How can a small protein cover a patch of greasy side chains while also satisfying the charges around it? That was the problem posed by this site on a putative heme degradation protein, where methionines and aromatic rings lay among arginines, lysines and aspartates. All structures and binding outcomes here were predicted by computer, not measured.

The target sequence was: MDAASESTADVTESIRDYFQKDRSRMTMMAARKFGVTEKSVVDALVGQWPIVRLREGVFRELLEALPALGTMRVFVRSRAAVIESVGTFGGFSDAGPFFNVQTDTLDMHILHEEIADIFAVEKWGHDTTTATYSFQFFDHSGDAAFKAFLWESFPDVPKETIEAFHTLAKRLSADAD

The starting minibinder, 63 residues long, was: MLKLNFDPEKATVSPYPAFLYFEKVIDENPDETDDAIYDEIDRYLAEVFDVYVERVREEREKR

Predicted starting complex, target first:
């Protein structure tokens, strides 16, 4: 039965209403509830938290800017496992189709062409006193490939680090004018 | 009714691992998952986040 997907605007509005009622709701849960990809949920919320969609082609520039943001918590999941690793970005290289991150704390090998969409996400918790700040990387299927959260002094991320996060997001924004 | 065998007060994880468990529960119980269950899972995940944040702060303050 395919009747539910007739209007993209209706689903977008439903997603926005869902988060308007409770900003602490998770984008992954909303994807399950509405039967859409997590990327679609995040995209529906652009401009409302601040969630900022980044331009095409900024993957390398973004990764090379992450060392200035200090310690990051990197999230990857499969159907069976969530791996979260705290480390610093750096040690960048290219090896064939891979963009690599190799520091003392992270060893990442990223098929660059599989990263379709990137968002900068500020998301507040239930009590509105704690927020997370992340770059979220989505594959061509609309599923998260990985996410990188500001971790320096979390949950009390330094003001200057938050400002640097917002400045970077604005510089790489698809909606820059 | 659907049991949510996850104690937020004992959580040592962020909401992401907690979500993985609830996703499995939803997938295994499609006939028992309605808006009220989604709302309850959302509330659990919010509580997990709150507990996690406090534990991270406490660990930092221990030195």
């Amino acid at each position: 039965m395919d009747a539910a997907s007739e209007s993209t605007a209706d689903v977008t509005e439903s997603i926005r209403d869902y988060f308007q009622k409770d900003r602490s709701r998770m984008t992954m849960m909303a994807a399950r509830k509405f039967g859409v990809t997590e990327k679609s949920v995040v995209d529906a919320l652009v401009g409302q938290w601040p969630i900022v969609r980044l331009r095409e082609g900024v993957f390398r520039e973004l990764l090379e800017a992450l060392p200035a943001l200090g310690t990051m918590r990197v999230f990857v999941r499969s159907r069976a496992a969530v791996i979260e690793s705290v480390g610093t970005f750096g040690g960048f290289s290219d090896a064939g189709p891979f963009f690599n991150v190799q520091t003392d704390t992270l060893d990442m090998h990223i098929l660059h062409e599989e990263i379709a969409d990137i968002f900068a996400v500020e998301k507040w918790g239930h009590d509105t006193t704690t927020a997370t700040y992340s770059f979220q990387f989505f594959d061509h299927s609309g599923d998260a490939a990985f996410k990188a959260f500001l971790w320096e002094s979390f949950p009390d991320v330094p003001k200057e680090t938050i400002e640097a996060f917002h400045t970077l997001a604005k510089r790489l924004s698809a909606d820059a004018d | 009714m659907l049991k949510l065998n996850f104690d937020p007060e004992k959580a040592t994880v962020s909401p992401y691992p907690a979500f993985l468990y609830f996703e499995k529960v939803i997938d295994e119980n499609p006939d028992e998952t309605d808006d009220a269950i989604y709302d309850e899972i959302d509330r659990y995940l919010a509580e997990v986040f709150d507990v996690y944040v406090e534990r991270v702060r406490e660990e930092r303050e221990k030195r």

The binder met the site with two helices. The first set Tyr16, Phe19 and Leu20 against a surface that included target Met26, Met28, Phe75 and Val82. The second ran from target Lys33 across to Trp151 and Phe154. Each variant carried one or more swaps in the binder, and was built on and compared with the running best, initially the starting design.

Binding was evaluated for p.Thr33Ile, which was predicted neither to help nor to hurt. Neither threonine nor isoleucine at this loop position kept a steady contact with the target, and the starting design remained the running best.

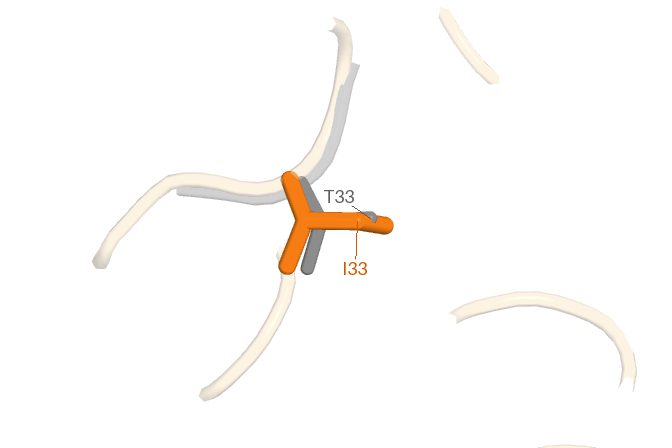
The p.Thr33Ile swap, with the old side chain gray and the new one orange; target residues, blue in close-ups, are too distant to appear here. Throughout, dashed lines are the polar contacts of just the one model drawn; only those that persist from model to model count as bonds in the text.

The prediction for p.Thr12Asn, in summary, was an improvement. This loop residue had no lasting contact with the target before or after the swap, so the contacts did not explain the gain. Asn12 was carried forward in the new running best.

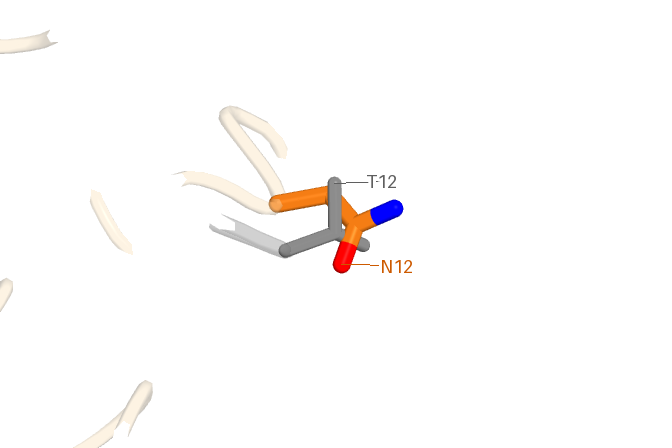
The p.Thr12Asn swap, with no target residue near enough to draw.

The predicted interface for p.Pro15Met + p.Tyr52Phe was far worse than that of the running best. Pro15, in the first helix, had rested on target Met26, while Tyr52, in the second, had touched target Trp151 and hydrogen-bonded to Arg73. The variant could not be placed reliably. Losing the tyrosine hydroxyl or the proline's rigidity might have mattered, but the two effects could not be separated.

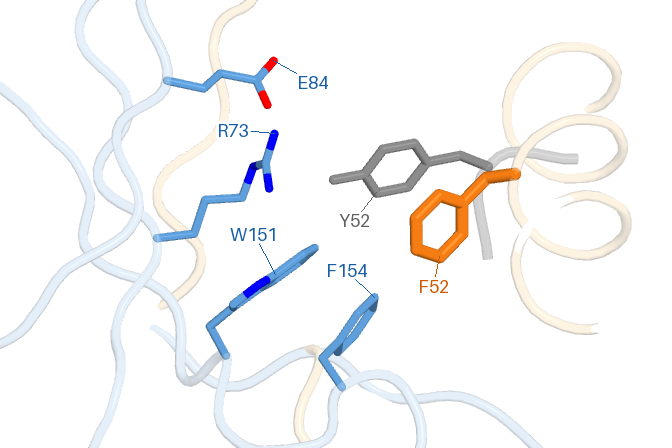
The p.Tyr52Phe swap laid onto the earlier pose, beside target Arg73, Glu84, Trp151 and Phe154.

In the model, p.Tyr16Val + p.Tyr52Glu strongly disfavored complex formation. Tyr16 had lain against target Met28, Phe75, Val82 and Lys147, and no trustworthy pose emerged for the variant. Valine has much less reach than tyrosine, and glutamate offers a charge in place of the ring that had met target Trp151. Either loss of aromatic surface could have contributed.

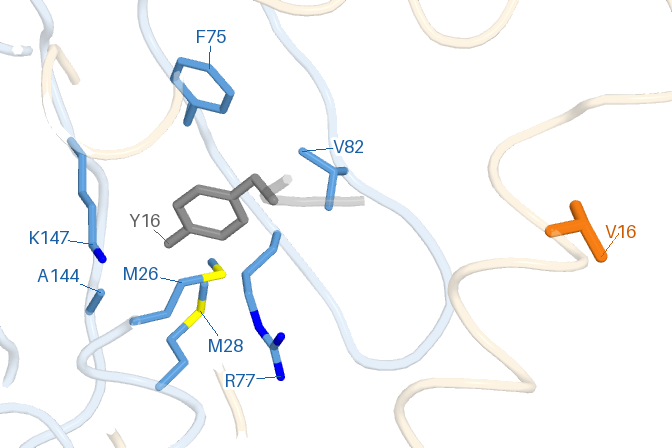
The p.Tyr16Val swap laid onto the earlier pose, among target Met28, Phe75, Val82 and Lys147.

Against this target, p.Pro17Gly was computed to be highly unfavorable. Pro17, early in the first helix, had leaned on target Val82, and with glycine the binder's placement became uncertain. Glycine removes the ring and frees the backbone, which may have been costly in this particular sequence.

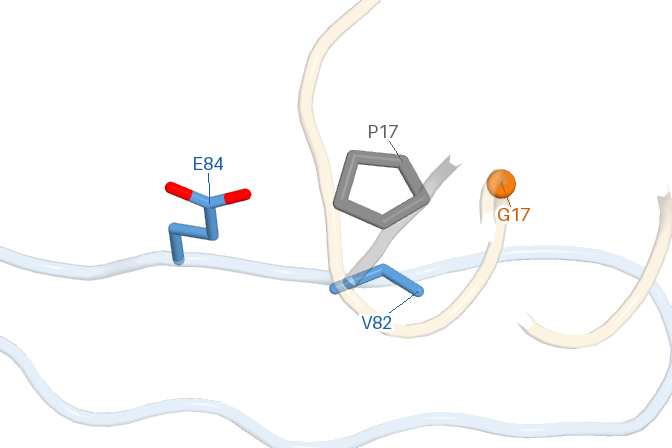
The p.Pro17Gly swap laid onto the earlier pose, near target Val82 and Glu84.

When binding was modelled for p.Tyr44Leu, the swap neither helped nor hurt. Position 44, on the second helix, made no persistent target contact with either side chain. A close approach of like charges, binder Asp50 and target Asp127, disappeared without evident benefit, and the swap was not kept.

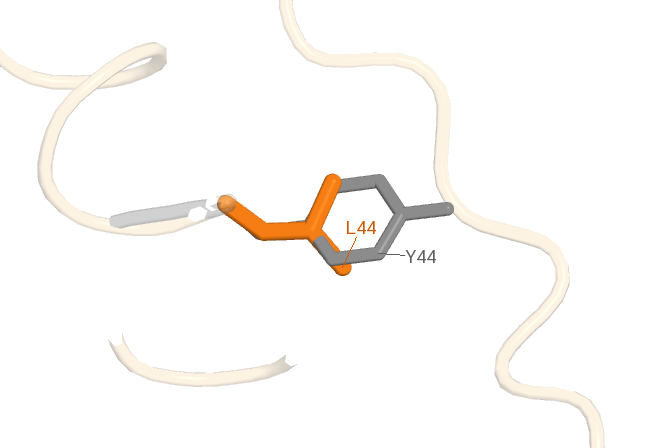
The p.Tyr44Leu swap, with no target residue within drawing distance.

For p.Glu23Arg + p.Tyr38Gln, the prediction amounted to a large setback. Glu23, on the first helix, had formed salt bridges with target Arg77 and Arg79, and Tyr38, on the second, had covered target Met29, Arg32 and Lys33. No dependable pose remained. An arginine among arginines plausibly brought repulsion, although the lost ring could also have been responsible.

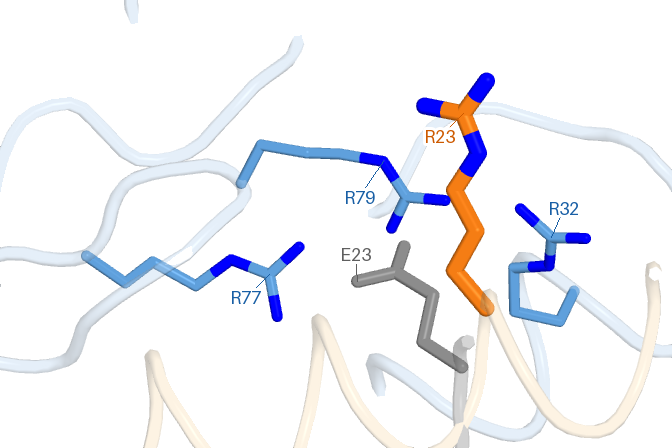
The p.Glu23Arg swap laid onto the earlier pose, facing target Arg32, Arg77 and Arg79.

The computed interface for p.Ile41Phe + p.Ala46Ile was about as good as that of the running best. On the second helix, Phe41 kept the contact with target Met29, and Ile46 settled against target Ser24 and His126, which alanine had only grazed. Binder Asp39 gained polar contacts, while Asp42 lost its bonds to target Tyr18 and Arg25. Gains and losses may have cancelled, and neither swap was retained.

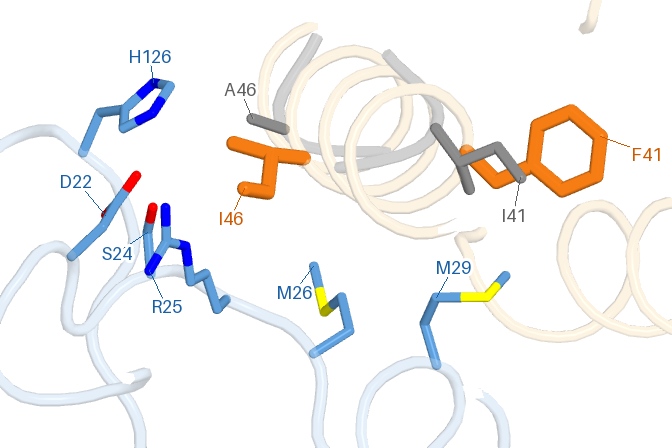
The p.Ile41Phe + p.Ala46Ile swaps, with target Ser24, Arg25, Met29 and His126.

By prediction, p.Glu23Asp left complex formation essentially unaffected. The shorter acid bridged to target Arg32 in place of Arg77 and Arg79, suggesting that this cluster of arginines could offer a carboxylate alternative partners. The running best kept Glu23.

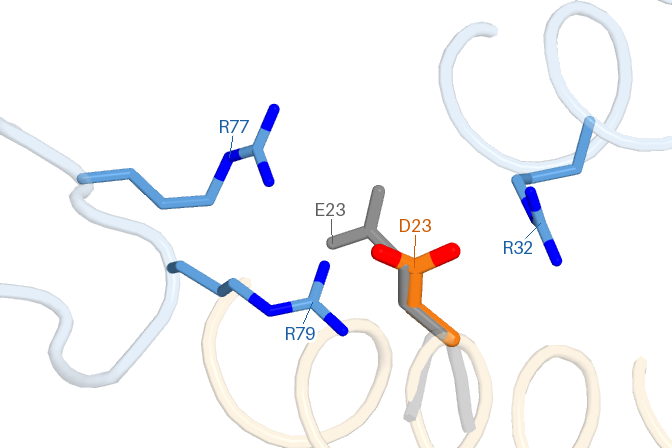
The p.Glu23Asp swap, with target Arg32, Arg77 and Arg79.

Paired with the target, p.Pro17Gly + p.Thr33Ile was predicted to be favorable. Gly17 only brushed target Val82, where proline had packed, and Ile33 found no steady partner. Separately, the glycine had been very damaging and the isoleucine, tried on the starting design, neutral. The contacts did not explain why the combination did better. Both swaps joined Asn12 in the new running best.

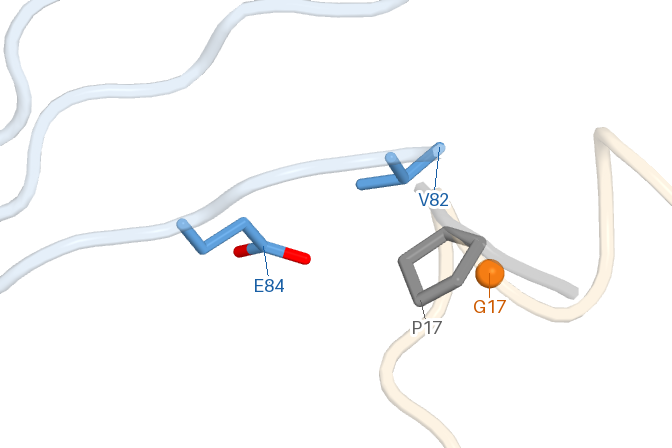
The p.Pro17Gly swap, beside target Val82 and Glu84.

Binding was computed for p.Tyr38Asn + p.Leu45Arg, which hurt it badly. Tyr38 had packed against target Met29 and Lys33, whereas Asn38 scarcely reached Lys33. Leu45, also on the second helix, had covered target Met26 and Met29. Arg45 kept Met26 and added a salt bridge to target Asp22 and hydrogen bonds to Ser24. Both positions thus let go of Met29, and the new polar bonds apparently could not replace the nonpolar packing.

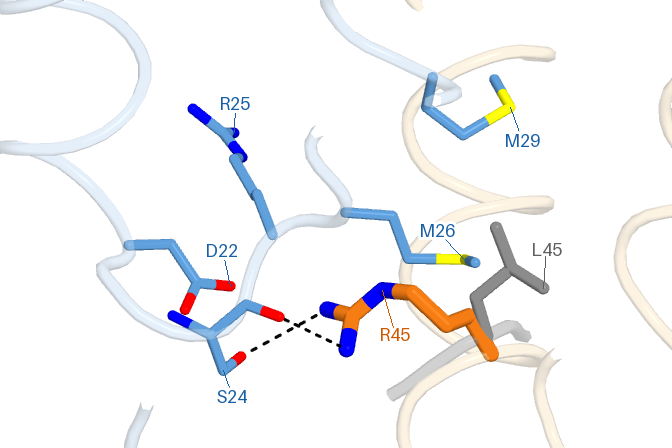
The p.Leu45Arg swap, with target Asp22, Ser24, Arg25, Met26 and Met29.

In sum, p.Phe19Gln + p.Phe49Tyr was a predicted setback. Gln19 still lay against target Met26, Met28 and Met29 but lost Arg32. On the second helix, Tyr49 kept target Gly125 and Thr130 but lost Thr132. Binder Tyr16 also gave up its hydrogen bond to target Lys147. A polar amide among methionines was a plausible cost, though neither swap was tested alone.

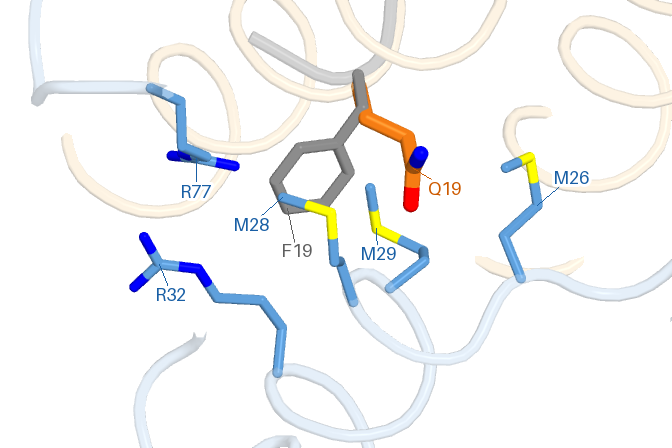
The p.Phe19Gln swap, with target Met26, Met28, Met29, Arg32 and Arg77.

The modelled interface for p.Phe19Leu + p.Arg60Thr was roughly level with that of the running best, which stayed unchanged. Like glutamine, Leu19 kept the target methionines and lost Arg32, hinting that nonpolar character mattered more here than an aromatic ring. Near the end of the second helix, Thr60 held a hydrogen bond to the backbone of target Phe154 but lacked arginine's contacts with Ser153 and Asp156.

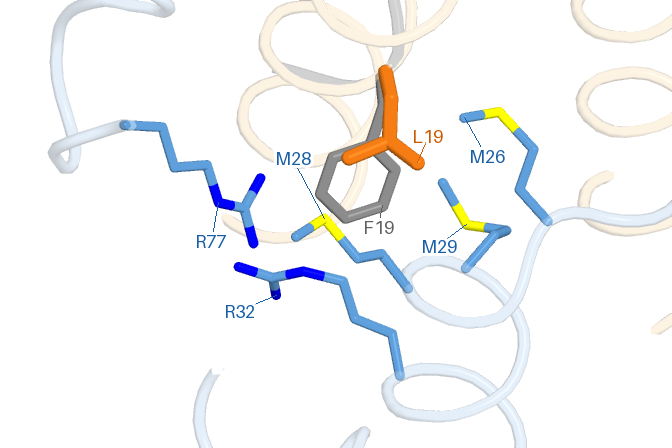
The p.Phe19Leu swap, with target Met26, Met28, Met29, Arg32 and Arg77.

Complex formation was expected to be largely unaffected by p.Glu23Leu. The salt bridge to target Arg77 gave way to packing against target Arg32, while binder Phe19 shifted its contact from Arg32 to Arg77. Arginine has a hydrocarbon stem as well as a charged tip, which may explain why leucine could stand in for an acid. The swap was not carried forward.

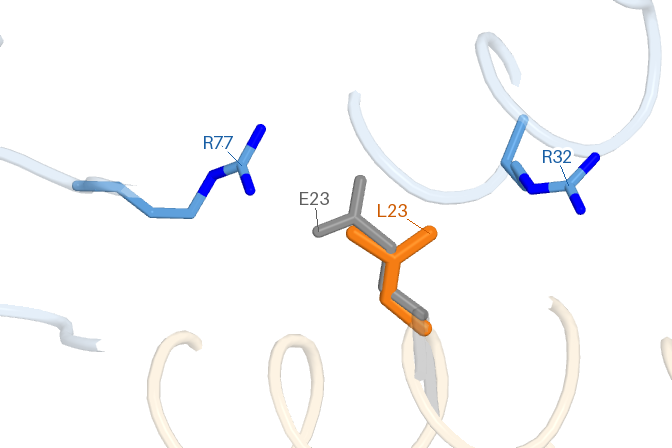
The p.Glu23Leu swap, with target Arg32 and Arg77.

Against the target, p.Tyr38Phe + p.Arg60Lys had no appreciable predicted effect and was not adopted. Phe38 kept target Met29 and Lys33 and added Arg32, while Lys60 preserved the salt bridge to target Asp156 and the hydrogen bond to the Ser153 backbone. The hydroxyl of Tyr38 therefore seemed dispensable. Its ring may have mattered more, although both amide replacements had come with other swaps.

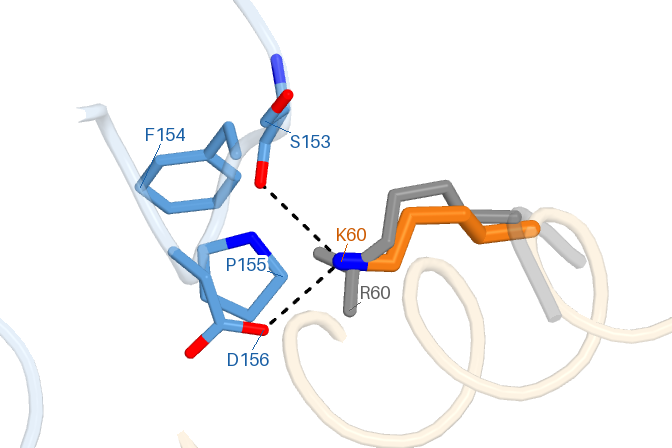
The p.Arg60Lys swap, with target Ser153, Phe154, Pro155 and Asp156.

Binding was assessed for p.Phe49Gln, which neither helped nor hurt in the prediction. Phenylalanine had rested on target Gly125, Thr130 and Thr132, whereas glutamine merely skimmed Ser24, Gly125 and His126. The ring's packing apparently contributed less than its appearance suggested. Phe49 stayed in the running best.

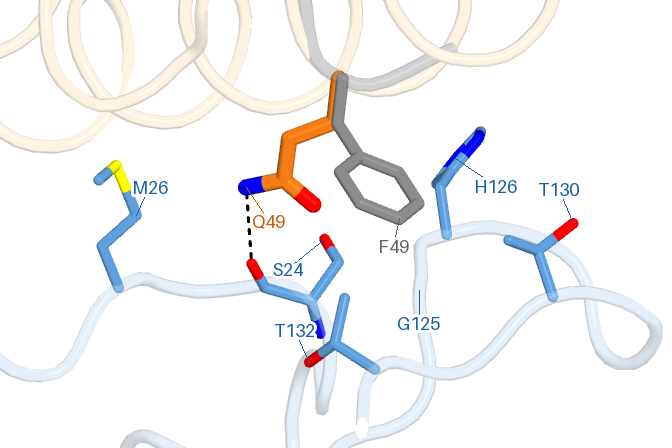
The p.Phe49Gln swap, with target Ser24, Gly125, His126, Thr130 and Thr132.

The computed summary for p.Tyr16Phe + p.Arg60Lys was a neutral change, and the running best stood. Phe16 lost the hydrogen bond to target Lys147 but remained among Met26, Met28, Phe75, Val82 and Phe149. Lys60 again paired with target Asp156. Filling the pocket around position 16 seemed to count for more than supplying a hydroxyl.

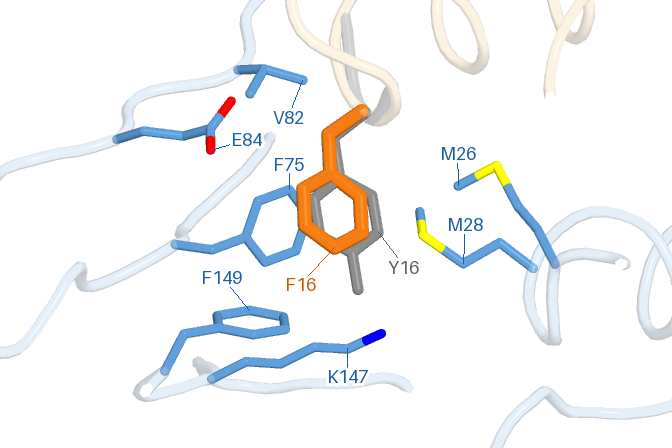
The p.Tyr16Phe swap, among target Met26, Met28, Phe75, Val82, Lys147 and Phe149.

The predicted interface for p.Pro15Phe + p.Leu20Asp was much poorer than that of the running best. Phe15 still touched target Met26, but Asp20 traded leucine's packing on target Ala80, Ala81 and Val82 for a salt bridge with Arg77. Binder Tyr16 also lost target Met26 and Lys147. Giving up a nonpolar patch was a plausible cause, but so was replacing Pro15, which had also changed in an earlier poor variant.

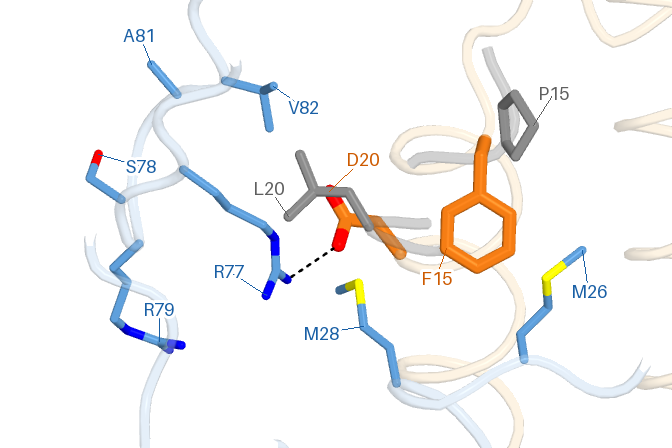
The p.Pro15Phe + p.Leu20Asp swaps, with target Met26, Arg77, Ala81 and Val82.

The best design overall was p.Thr12Asn + p.Pro17Gly + p.Thr33Ile. Its interface was modelled with confidence, and its predicted binding ranked far above that of the start.

Its sequence was: MLKLNFDPEKANVSPYGAFLYFEKVIDENPDEIDDAIYDEIDRYLAEVFDVYVERVREEREKR

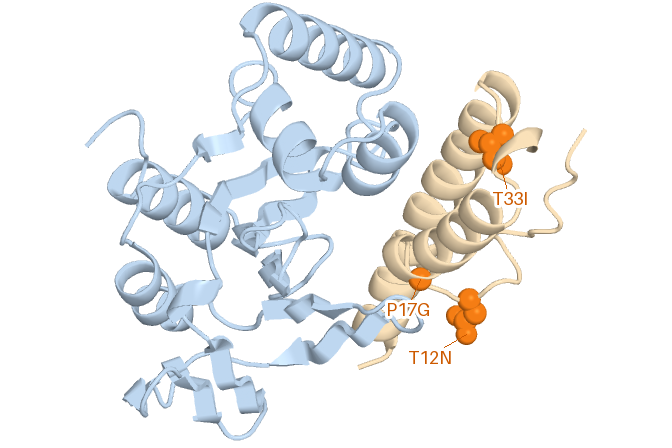
The whole final complex, with the target pale blue, the binder pale orange and the side chains that differ from the start as orange spheres.

What, then, did this target want from a binder? The predictions favored a nonpolar core: an aromatic ring at binder position 16 beside target Phe75 and Phe149, phenylalanine or leucine at 19 on the methionines, leucine at 20 over target Ala80 to Val82, and an aromatic ring at 38 with leucine at 45 around target Met29. They also favored keeping binder Pro15 and Tyr52. These preferences were inferred from paired swaps, so each position's share remained uncertain.

Around that core, the predictions allowed more freedom. Binder position 23 accepted either acid or leucine, 49 accepted glutamine, and 60 accepted lysine or threonine in the pairs tried. Asn12, and Gly17 together with Ile33, were favored for reasons the contacts did not reveal. The predictions argued against Gly17 without Ile33, against an arginine at 23 facing the target's own arginines, and against trading the core's nonpolar side chains for polar or charged ones, even where that offered a new salt bridge.